# Fitting a nanobody to a LysR substrate-binding domain

The target, a LysR substrate-binding domain-containing protein: MTDPQVSPAFRLAYVPGATPAKWVRIWNERFPVVPLTLHAVPAAEACDVLRAGRADAGLVRLPVDRTYFSAIPLYTETTVVVVPKDHVITAADEVTVADLADEVLFHPLDDVFAWDRPPGEPAFERPATTEDAVELVAAGVGLLVVPQSLARLHHRRDLTYRPVADAPQSAVALAWPEEATTDLVEDFIGIVRGRTVNSSRGRKTTEPEPPKAKAGARRKPAAGKAAARNPRGGSDASKGAKRRKPRRRG

The starting nanobody: QVQLVETGGGLVQAGGSLRLSCVASGGTFNIRSYGWFRQAPGKERDFVAGIKLKAGSIYYQDSVKGRFTISRDNAKNTVYLQMNSLKPEDTAVYYCKATYRVRSLPLGMGSVWGRGTLVTVSS

The two are predicted to dock like this:
């Protein structure tokens, strides 16, 4: 009698404003018998969740402790100032940090920016969360500088936002404990790096971008093979494929 | 307590000019910006022009760019709106607004409005 093996799950944490859907869709296409579960976590807790092994990897905001975590930067976001719709700043398409010098700016305790010199005038108290800070902006008592995804997440009808052209940008990365680089983690790394299912190192990927018409009217990135070992004992994933310079695609 | 008084409204023919003044008193060292807004009959109050005192930035609604100019005289605690090439659609009550740093805990910014001055532009 042979029980079917239960496939392990891949647990992906993500912080507010991160949008894993594209990579989750690719995972489900490539590894249909290995469930991916999503774990929304507060930004302040994300690294602790990973340290505790409560997720296998996470979409987190940089910086992270690189002595403990490996991280792959994925994208940066436009930084915006959140304002009431009747605020004078809405007369401009964008502003600079210097344009905020007259404003009270909130710096919530979960703030994702590490300012050298915080812009504007500080509020007397720091709000506990970004959501609390948004409520204070709606009350007309100051403004808030955040990544655009957080402005969208906390959208309110009485608020809008404008780009802050010279502000620091927040970067979202895939992070995981370096010493816990499992085969499933390697499979997800391949997806975020755009590796295909063929072959150089036994990785598979579906490109998130359009077709492989290399001589087409669209310029596409190079395709390739990924490193493979079949890391998952209970899953059917033989490690798949690699791209060009397969080892270096990493 | 910051208080604002607007003057300079009146009746003017299309193509004409007016200069509005807004005099601030009380706690003026806390003021961080001035703005002019207007409210036409049956409409919501709209932004017209604004000036930031520390940053120096000046903002205009698109419909008044090139025709209106905001300026200030810090010695007189006065902000001005020079309105040139006036059109009938500029007819409104014009309000001055100041924003100011609130020094008492736990606050950030406050604002205050003047009582408004009527501008009527006849065809």
């Amino acid at each position: 009698m042979t029980d079917p093996q239960v496939s392990p799950a891949f647990r992906l944490a993500y912080v507010p404003g991160a949008t894993p859907a594209k990579w989750v869709r690719i995972w489900n296409e490539r590894f249909p018998v290995v469930p991916l579960t999503l774990h929304a976590v507060p930004a302040a807790e994300a690294c602790d969740v990973l340290r505790a092994g409560r997720a296998d990897a996470g979409l987190v905001r940089l910086p992270v402790d690189r002595t403990y975590f490996s991280a792959i930067p994925l994208y940066t976001e436009t930084t915006v100032v959140v304002v009431p719709k009747d605020h004078v700043i809405t007369a401009a398409d964008e502003v600079t940090v210097a344009d905020l010098a007259d404003e009270v700016l909130f710096h919530p305790l979960d703030d994702v920016f590490a300012w050298d010199r915080p812009p504007g005038e500080p509020a007397f108290e720091r709000p506990a969360t970004t959501e609390d800070a948004v409520e204070l902006v709606a009350a007309g008592v100051g403004l808030l500088v955040v990544p655009q995804s957080l402005a969208r997440l906390h959208h309110r009808r009485d608020l809008t936002y404008r780009p802050v052209a010279d502000a620091p940008q927040s970067a979202v990365a895939l992070a995981w404990p370096e010493e816990a680089t499992t085969d499933l983690v390697e499979d997800f790394i391949g997806i975020v790096r755009g590796r295909t299912v063929n072959s150089s190192r036994g990785r598979k990927t579906t490109e998130p971008e359009p077709p492989k018409a290399k001589a087409g009217a669209r310029r596409k990135p190079a395709a390739g093979k990924a490193a493979a070992r079949n890391p998952r004992g209970g899953s059917d994933a033989s490690k798949g494929a690699k791209r060009r310079k397969p080892r270096r695609r990493g | 307590q910051v208080q604002l008084v607007e003057t300079g409204g009146g009746l003017v023919q299309a193509g004409g000019s007016l200069r509005l003044s807004c005099v601030a008193s009380g706690g003026t060292f806390n003021i961080r910006s001035y703005g002019w807004f207007r409210q036409a009959p049956g409409k919501e109050r709209d932004f017209v022009a604004g000036i930031k005192l520390k940053a120096g930035s000046i903002y205009y609604q698109d419909s008044v760019k090139g025709r209106f100019t905001i300026s200030r005289d810090n010695a007189k605690n006065t902000v001005y709106l020079q309105m040139n090439s006036l059109k009938p659609e500029d007819t409104a009550v014009y309000y001055c607004k100041a924003t100011y740093r609130v020094r008492s805990l736990p606050l950030g910014m406050g604002s205050v409005w003047g009582r408004g001055t009527l501008v009527t532009v006849s065809s």

Let's begin with the site, numbering each chain sequentially rather than by an antibody scheme. The target offered an acidic patch, Asp99, Asp102, Glu103 and Glu121, which faced the nanobody's CDR loops. Around it lay hydrophobic surface: Val88 and Ala91 met the nanobody's framework Phe47, while Val104, Phe124 and Val141 met CDR3.

Every structure and every effect on binding here came from a computer model, and none was measured. Each mutant was built on the running best and compared with it.

## 1. p.Lys54Asn/p.Arg101Leu/p.Gly108Glu/p.Met109Ala

The nanobody's Lys54, in CDR2, and Arg101, in CDR3, both formed salt bridges with the target's Glu121. Further along CDR3, Gly108 grazed the target's Val104 and Val141, and Met109 rested against both.

What these changes did to predicted binding was weaken it severely. The model found no reliable placement for the mutant. Removing two positive charges and adding a negative one plausibly suited this acidic site poorly, but we can't blame any single change.

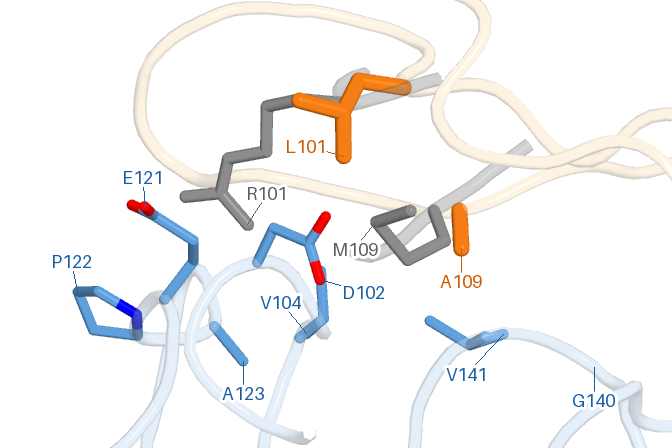
The p.Met109Ala and p.Arg101Leu changes near the target's Val104, Glu121 and Val141, with old side chains gray, new ones orange and target residues blue. Each close-up shows one of several predicted models, with close polar atoms joined by dashes; only those that persist from model to model count as bonds in the text.

## 2. p.Lys54Arg/p.Leu105Arg

Besides its salt bridge, the nanobody's Lys54 lay against the target's Ala101 and Asp102, with a backbone hydrogen bond to the latter. Leu105, in CDR3, leaned on the target's Phe124.

Once both arginines were in the sequence, predicted affinity was essentially unchanged. Arg54 kept the salt bridge and backbone bond, as a like-for-like charge might. Arg105 stayed on Phe124 and paired with the target's Glu125, while CDR1's Arg32 lost its packing against Glu121. Neither change was kept.

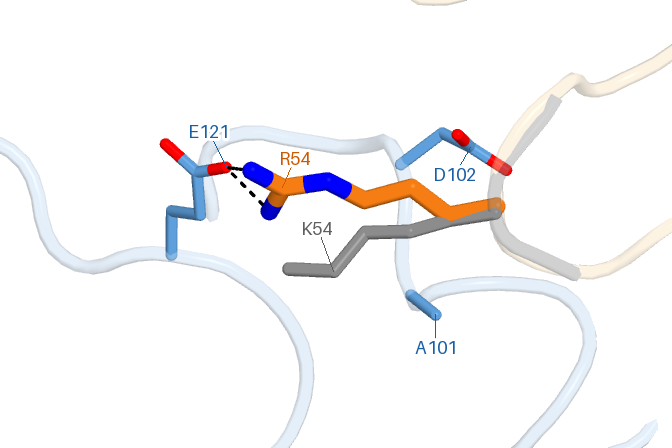
The p.Lys54Arg change beside the target's Ala101, Asp102 and Glu121.

## 3. p.Ser57Tyr/p.Arg101Thr/p.Leu105Ile/p.Pro106Phe

In CDR2, Ser57 hydrogen-bonded to the target's Asp99. In CDR3, Arg101 engaged the target's Val104, Glu121 and Pro122 backbone, Leu105 touched Phe124, and Pro106 had no stable partner.

So here was the deal with this mutant: it was predicted to bind far worse. Again, no trustworthy pose emerged. Both setbacks so far had removed Arg101, whose reach and charge threonine cannot match, so it became a suspect, though three other changes came along.

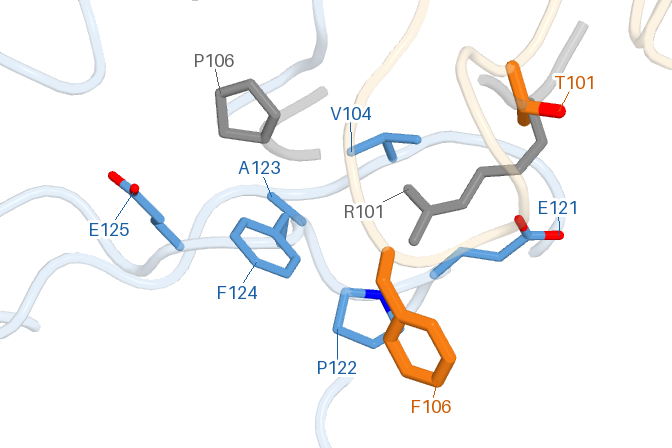
The p.Arg101Thr and p.Pro106Phe changes near the target's Val104, Glu121, Pro122 and Phe124.

## 4. p.Leu105Arg

Here the nanobody's Leu105, which sat against the target's Phe124, was changed on its own.

Per the model, p.Leu105Arg probably did not alter affinity. This time the arginine held no consistent contact, even with the target's Glu125. That suggests the leucine's packing was worth little, and the starting design remained the running best.

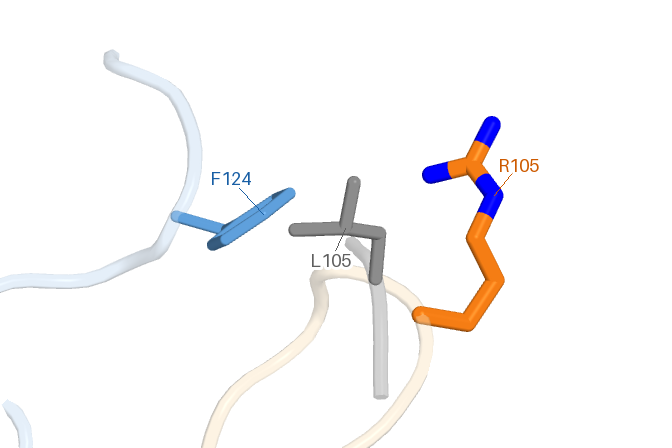
The p.Leu105Arg change with the target's Phe124.

## 5. p.Thr99Arg/p.Pro106Tyr

Neither of these CDR3 residues, Thr99 or Pro106, had a lasting contact with the target.

When the pair was introduced, the modelled complex was tighter, and this became the running best. Arg99 formed a salt bridge with the target's Glu103 and a hydrogen bond to His87, while Tyr106 settled against Glu125. A long cationic side chain could apparently reach an acid that threonine could not, although this mutant alone couldn't divide the credit.

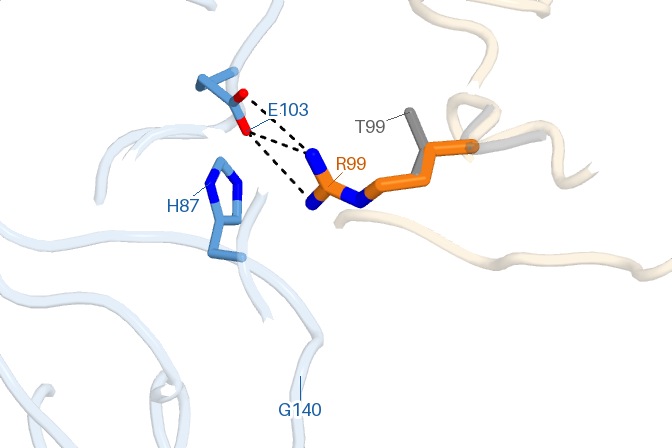
The p.Thr99Arg change near the target's His87, Glu103 and Gly140.

## 6. p.Lys52Leu/p.Arg99Thr

CDR2's Lys52 bonded to the backbone of the target's Asp99, touched Asp102 and paired with Glu103. The nanobody's Arg99 shared that glutamate and also reached His87.

Upon these changes, the complex was predicted to form less readily. Leu52 lay against the target's Val88, and Thr99 found no partner. Both salt bridges to Glu103 were gone, a likely cost that a new one, from the nanobody's Lys97 to the target's Asp86, did not appear to repay.

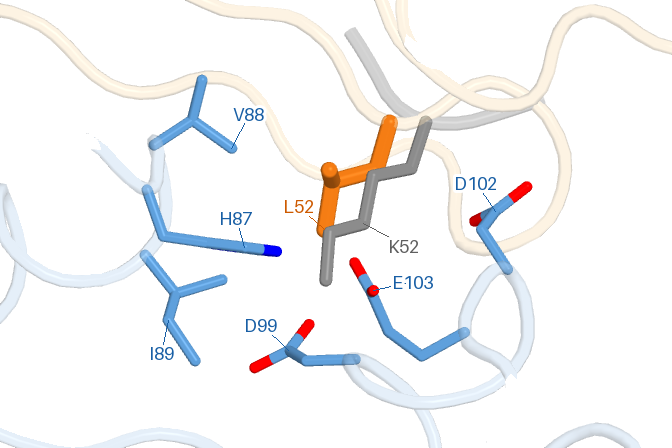
The p.Lys52Leu change among the target's Val88, Asp99, Asp102 and Glu103.

## 7. p.Leu53Arg/p.Ser104Trp

Leu53, in CDR2, used its backbone to hydrogen-bond with the target's Asp102. Ser104, in CDR3, made no regular contact.

What this pair did to computed binding was weaken it sharply. Arg53 only brushed Asp102, Trp104 engaged nothing consistently, and the nanobody's Arg32 stopped packing on the target's Glu121. Losing a backbone bond through a side-chain change hints that the loop shifted, though either change could have been responsible. Adding positive charge was evidently not enough.

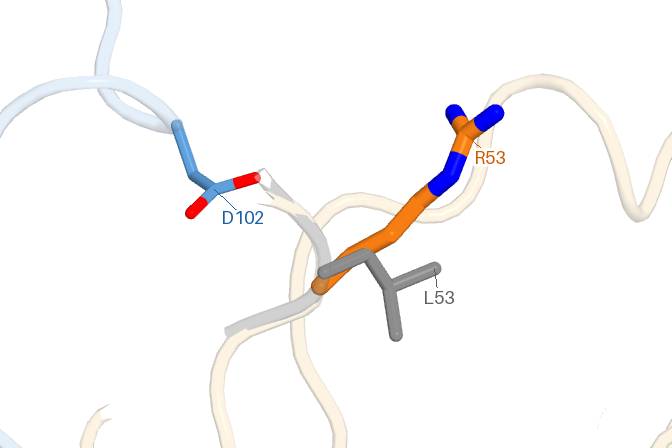
The p.Leu53Arg change next to the target's Asp102.

## 8. p.Ala55Ser

CDR2's Ala55 nestled against the target's Asp99 and made a backbone hydrogen bond to Asp102.

Once serine was in the sequence, predicted affinity was lower. Yet Ser55 kept both contacts and added a hydrogen bond to Asp102. The contacts don't explain this result, and the alanine stayed.

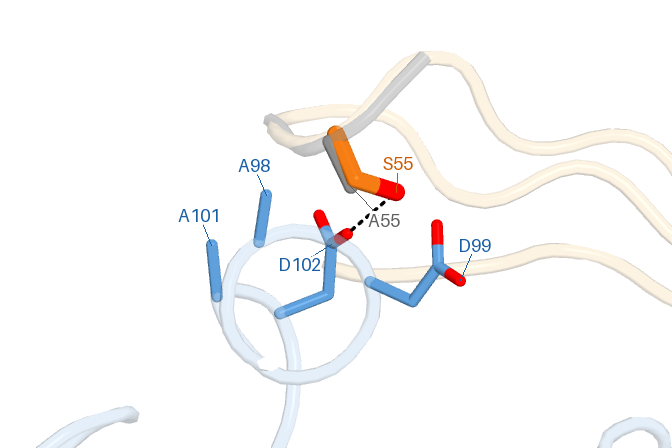
The p.Ala55Ser change beside the target's Asp99 and Asp102.

## 9. p.Arg99His

This change isolated the nanobody's Arg99, the partner of the target's His87 and Glu103.

Here the deal was that the mutant was expected to bind worse. His99 held neither contact. Histidine is shorter and mostly uncharged at neutral pH, so we can infer that arginine's reach and charge had been contributing.

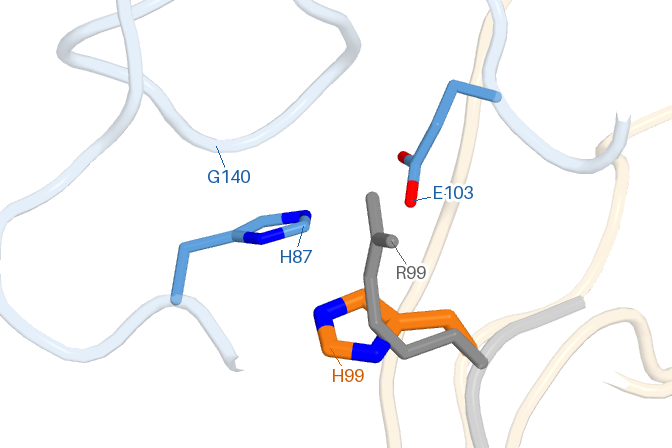
The p.Arg99His change with the target's His87, Glu103 and Gly140.

## 10. p.Leu53Tyr/p.Arg101Tyr

The nanobody's Leu53 supplied a backbone bond to the target's Asp102. Its Arg101 lay on the target's Val104, paired with Glu121 and bonded to the Pro122 backbone.

Per the model, the two tyrosines probably lowered affinity a great deal. Tyr53 made only glancing contact with Asp102. Tyr101 kept the Val104 packing but neither polar interaction, suggesting that bulk could not replace charge. Still, neither position was ever changed alone.

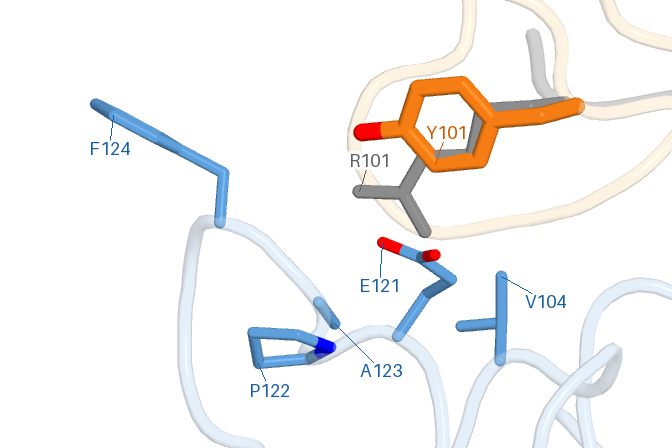
The p.Arg101Tyr change near the target's Val104, Glu121 and Pro122.

## 11. p.Leu105Thr

In the running best, CDR3's Leu105 only skimmed the target's Phe124.

When threonine was introduced, the predicted complex was much the same, and the change was dropped. Thr105 skimmed Phe124 too. With both a long charged residue and a small polar one tolerated, this position looked peripheral.

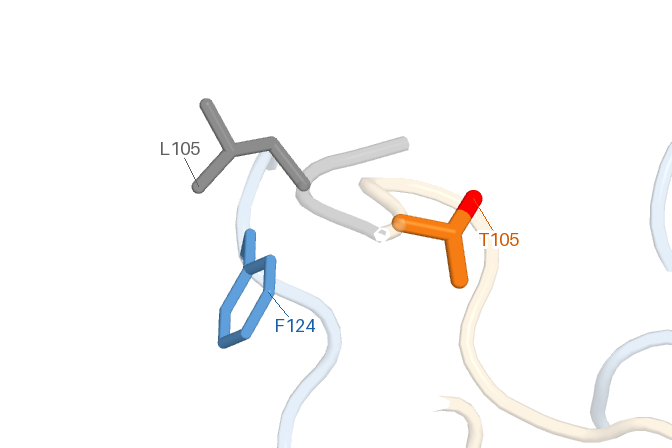
The p.Leu105Thr change with the target's Phe124.

## 12. p.Lys52Gly/p.Ser57Arg/p.Ile58Leu/p.Leu107Ala

In CDR2, Lys52 engaged the target's Asp99, Asp102 and Glu103, Ser57 hydrogen-bonded to Asp99, and Ile58 had no steady partner. CDR3's Leu107 grazed the target's Phe124.

Upon these changes, the complex was computed to form more readily, and all four were carried forward. Arg57 made a salt bridge with the target's Asp99 and bonded to the Glu94 backbone. Gly52 hardly touched Asp102, and Leu58 stayed out of contact. Ala107 met the target's Val141, and the nanobody's Tyr59 gained Ile89.

Perhaps Arg57 made up for the lost lysine while Arg99 still served Glu103. We can't single out a cause, but Lys52 was dispensable in this company.

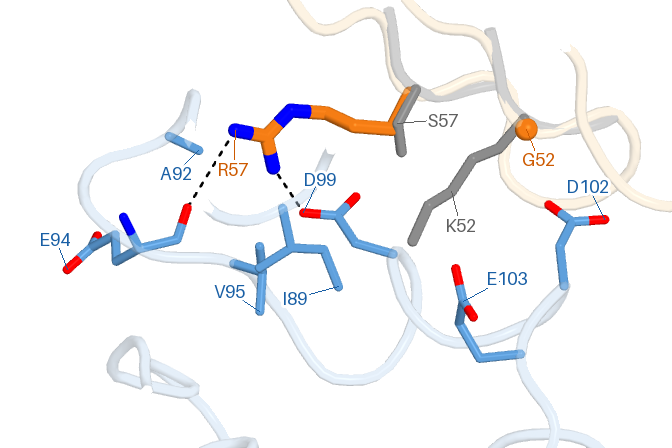
The p.Lys52Gly and p.Ser57Arg changes near the target's Glu94, Asp99, Asp102 and Glu103.

## 13. p.Ala107Ile

The nanobody's newly installed Ala107 rested on the target's Val141.

What p.Ala107Ile did to predicted binding was leave it about as it was. Ile107 touched the same valine and gained no new partner, so the extra hydrophobic bulk seemingly had little to bury. Alanine was retained.

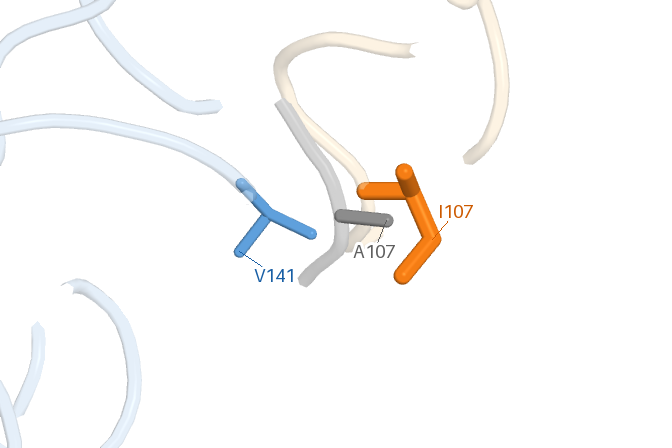
The p.Ala107Ile change beside the target's Val141.

## 14. p.Ala55Ser

This change returned on a background that now had Gly52 and Arg57 nearby. The nanobody's Ala55 still touched the target's Asp99 and bonded through its backbone to Asp102.

Once serine was in this sequence, predicted affinity was higher, giving a new running best. Ser55 again added a hydrogen bond to Asp102. This time, the nanobody's Arg99 and Met109 also closed against the target's Glu103, and Arg99 bonded to the Gly140 backbone.

Notice that the same local bond accompanied a predicted loss in mutant 8. The remodelled surroundings may have let serine fit while CDR3 seated more snugly.

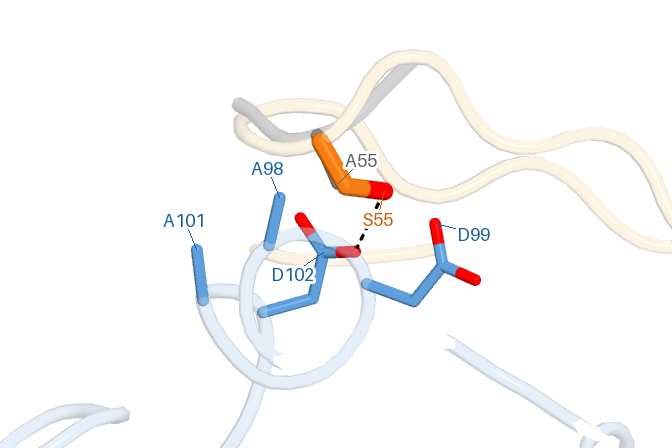
The p.Ala55Ser change among the target's Ala98, Asp99, Ala101 and Asp102.

## 15. p.Ser55Ala/p.Arg99Thr

The nanobody's Ser55 held the target's Asp102 through two hydrogen bonds, and its Arg99 engaged Glu103 and the Gly140 backbone.

The story with this double reversion was that it was predicted to bind worse. Ala55 lost the side-chain bond, Thr99 had no stable contact, and the nanobody's Met109 left Glu103. Both changes probably contributed, judging from mutants 9 and 14.

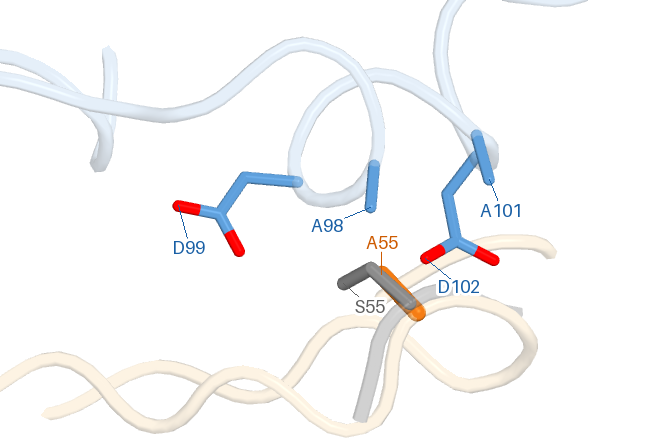
The p.Ser55Ala change beside the target's Asp99 and Asp102.

## 16. p.Ser55Glu

Ser55, in CDR2, sat against the target's Asp99 while bonding to Asp102.

Per the model, p.Ser55Glu probably lowered affinity. Glu55 lost those contacts and touched the target's Ala98 instead. A longer, negative side chain was likely repelled by the two aspartates. The salt bridge from the nanobody's Lys97 to the target's Asp86 reappeared, again without rescuing the mutant.

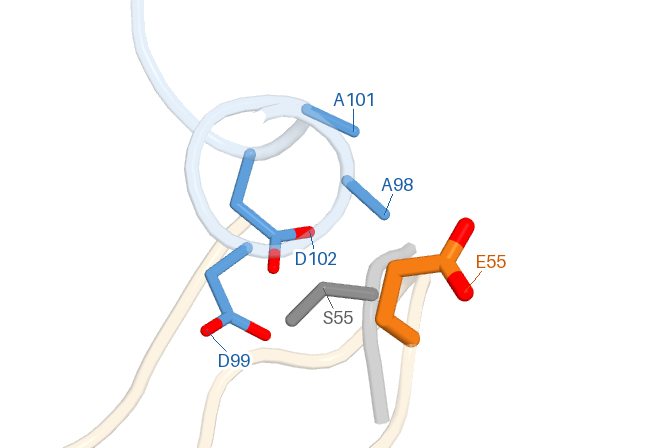
The p.Ser55Glu change near the target's Ala98, Asp99 and Asp102.

## 17. p.Tyr106Arg

By now, CDR3's Tyr106 was only brushing the target's Glu125.

When arginine was introduced, the modelled complex was no different to speak of, so tyrosine stayed. Arg106 grazed the target's Phe124 and formed no salt bridge. This suggests a loosely engaged position, and fits with Arg99 having supplied most of the predicted gain in mutant 5.

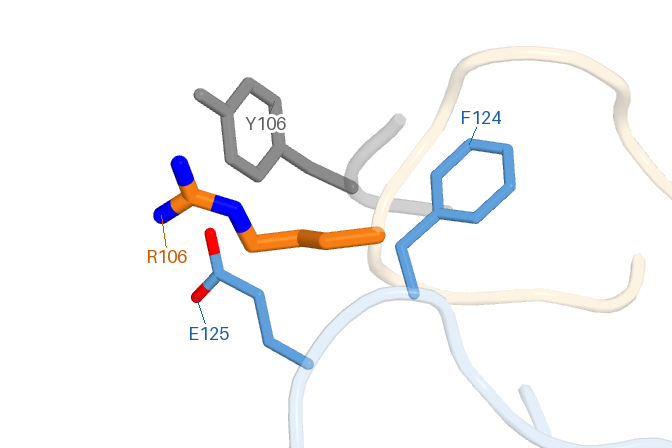
The p.Tyr106Arg change with the target's Phe124 and Glu125.

## What this target wants

The overall best was mutant 14, carrying p.Lys52Gly/p.Ala55Ser/p.Ser57Arg/p.Ile58Leu/p.Thr99Arg/p.Pro106Tyr/p.Leu107Ala. It had a confidently modelled interface and was predicted to bind far better than the start.

Its sequence: QVQLVETGGGLVQAGGSLRLSCVASGGTFNIRSYGWFRQAPGKERDFVAGIGLKSGRLYYQDSVKGRFTISRDNAKNTVYLQMNSLKPEDTAVYYCKARYRVRSLYAGMGSVWGRGTLVTVSS

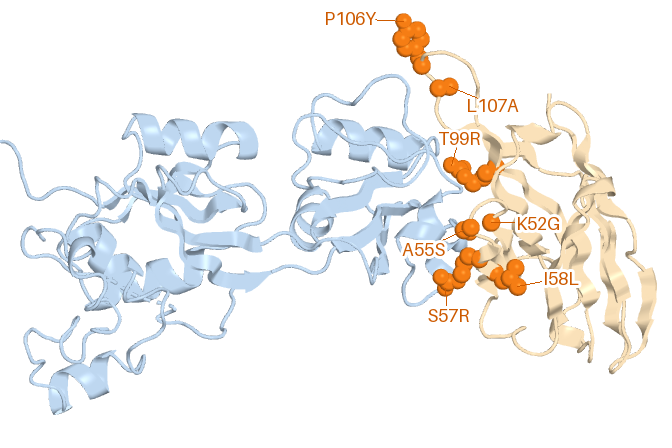
The whole final complex, with the target pale blue, the nanobody pale orange and side chains that differ from the start as orange spheres.

The predictions favored long, positive side chains placed to reach particular acids. On the nanobody, Arg99 served the target's Glu103 and had the most direct support. Arg57 served the target's Asp99, while Arg32, Lys54 and Arg101 converged on Glu121. CDR2's backbone at positions 53 to 55 held the target's Asp102, and position 55 suited a small residue, with serine preferred only after the neighboring changes.

Hydrophobic side chains completed the modelled interface: the nanobody's Phe47 and Tyr59 on the target's Val88 region, and Met109 on Val104 and Val141. These were never varied alone. Nanobody positions 105 to 107 were forgiving, with no predicted reward for the extra charge or bulk tried there singly.

The predictions argued against an acid at nanobody position 55 and against shorter, neutral residues at 99. They also urged caution with Leu53 and Arg101, since every mutant that replaced either, always alongside other changes, was computed to bind far worse.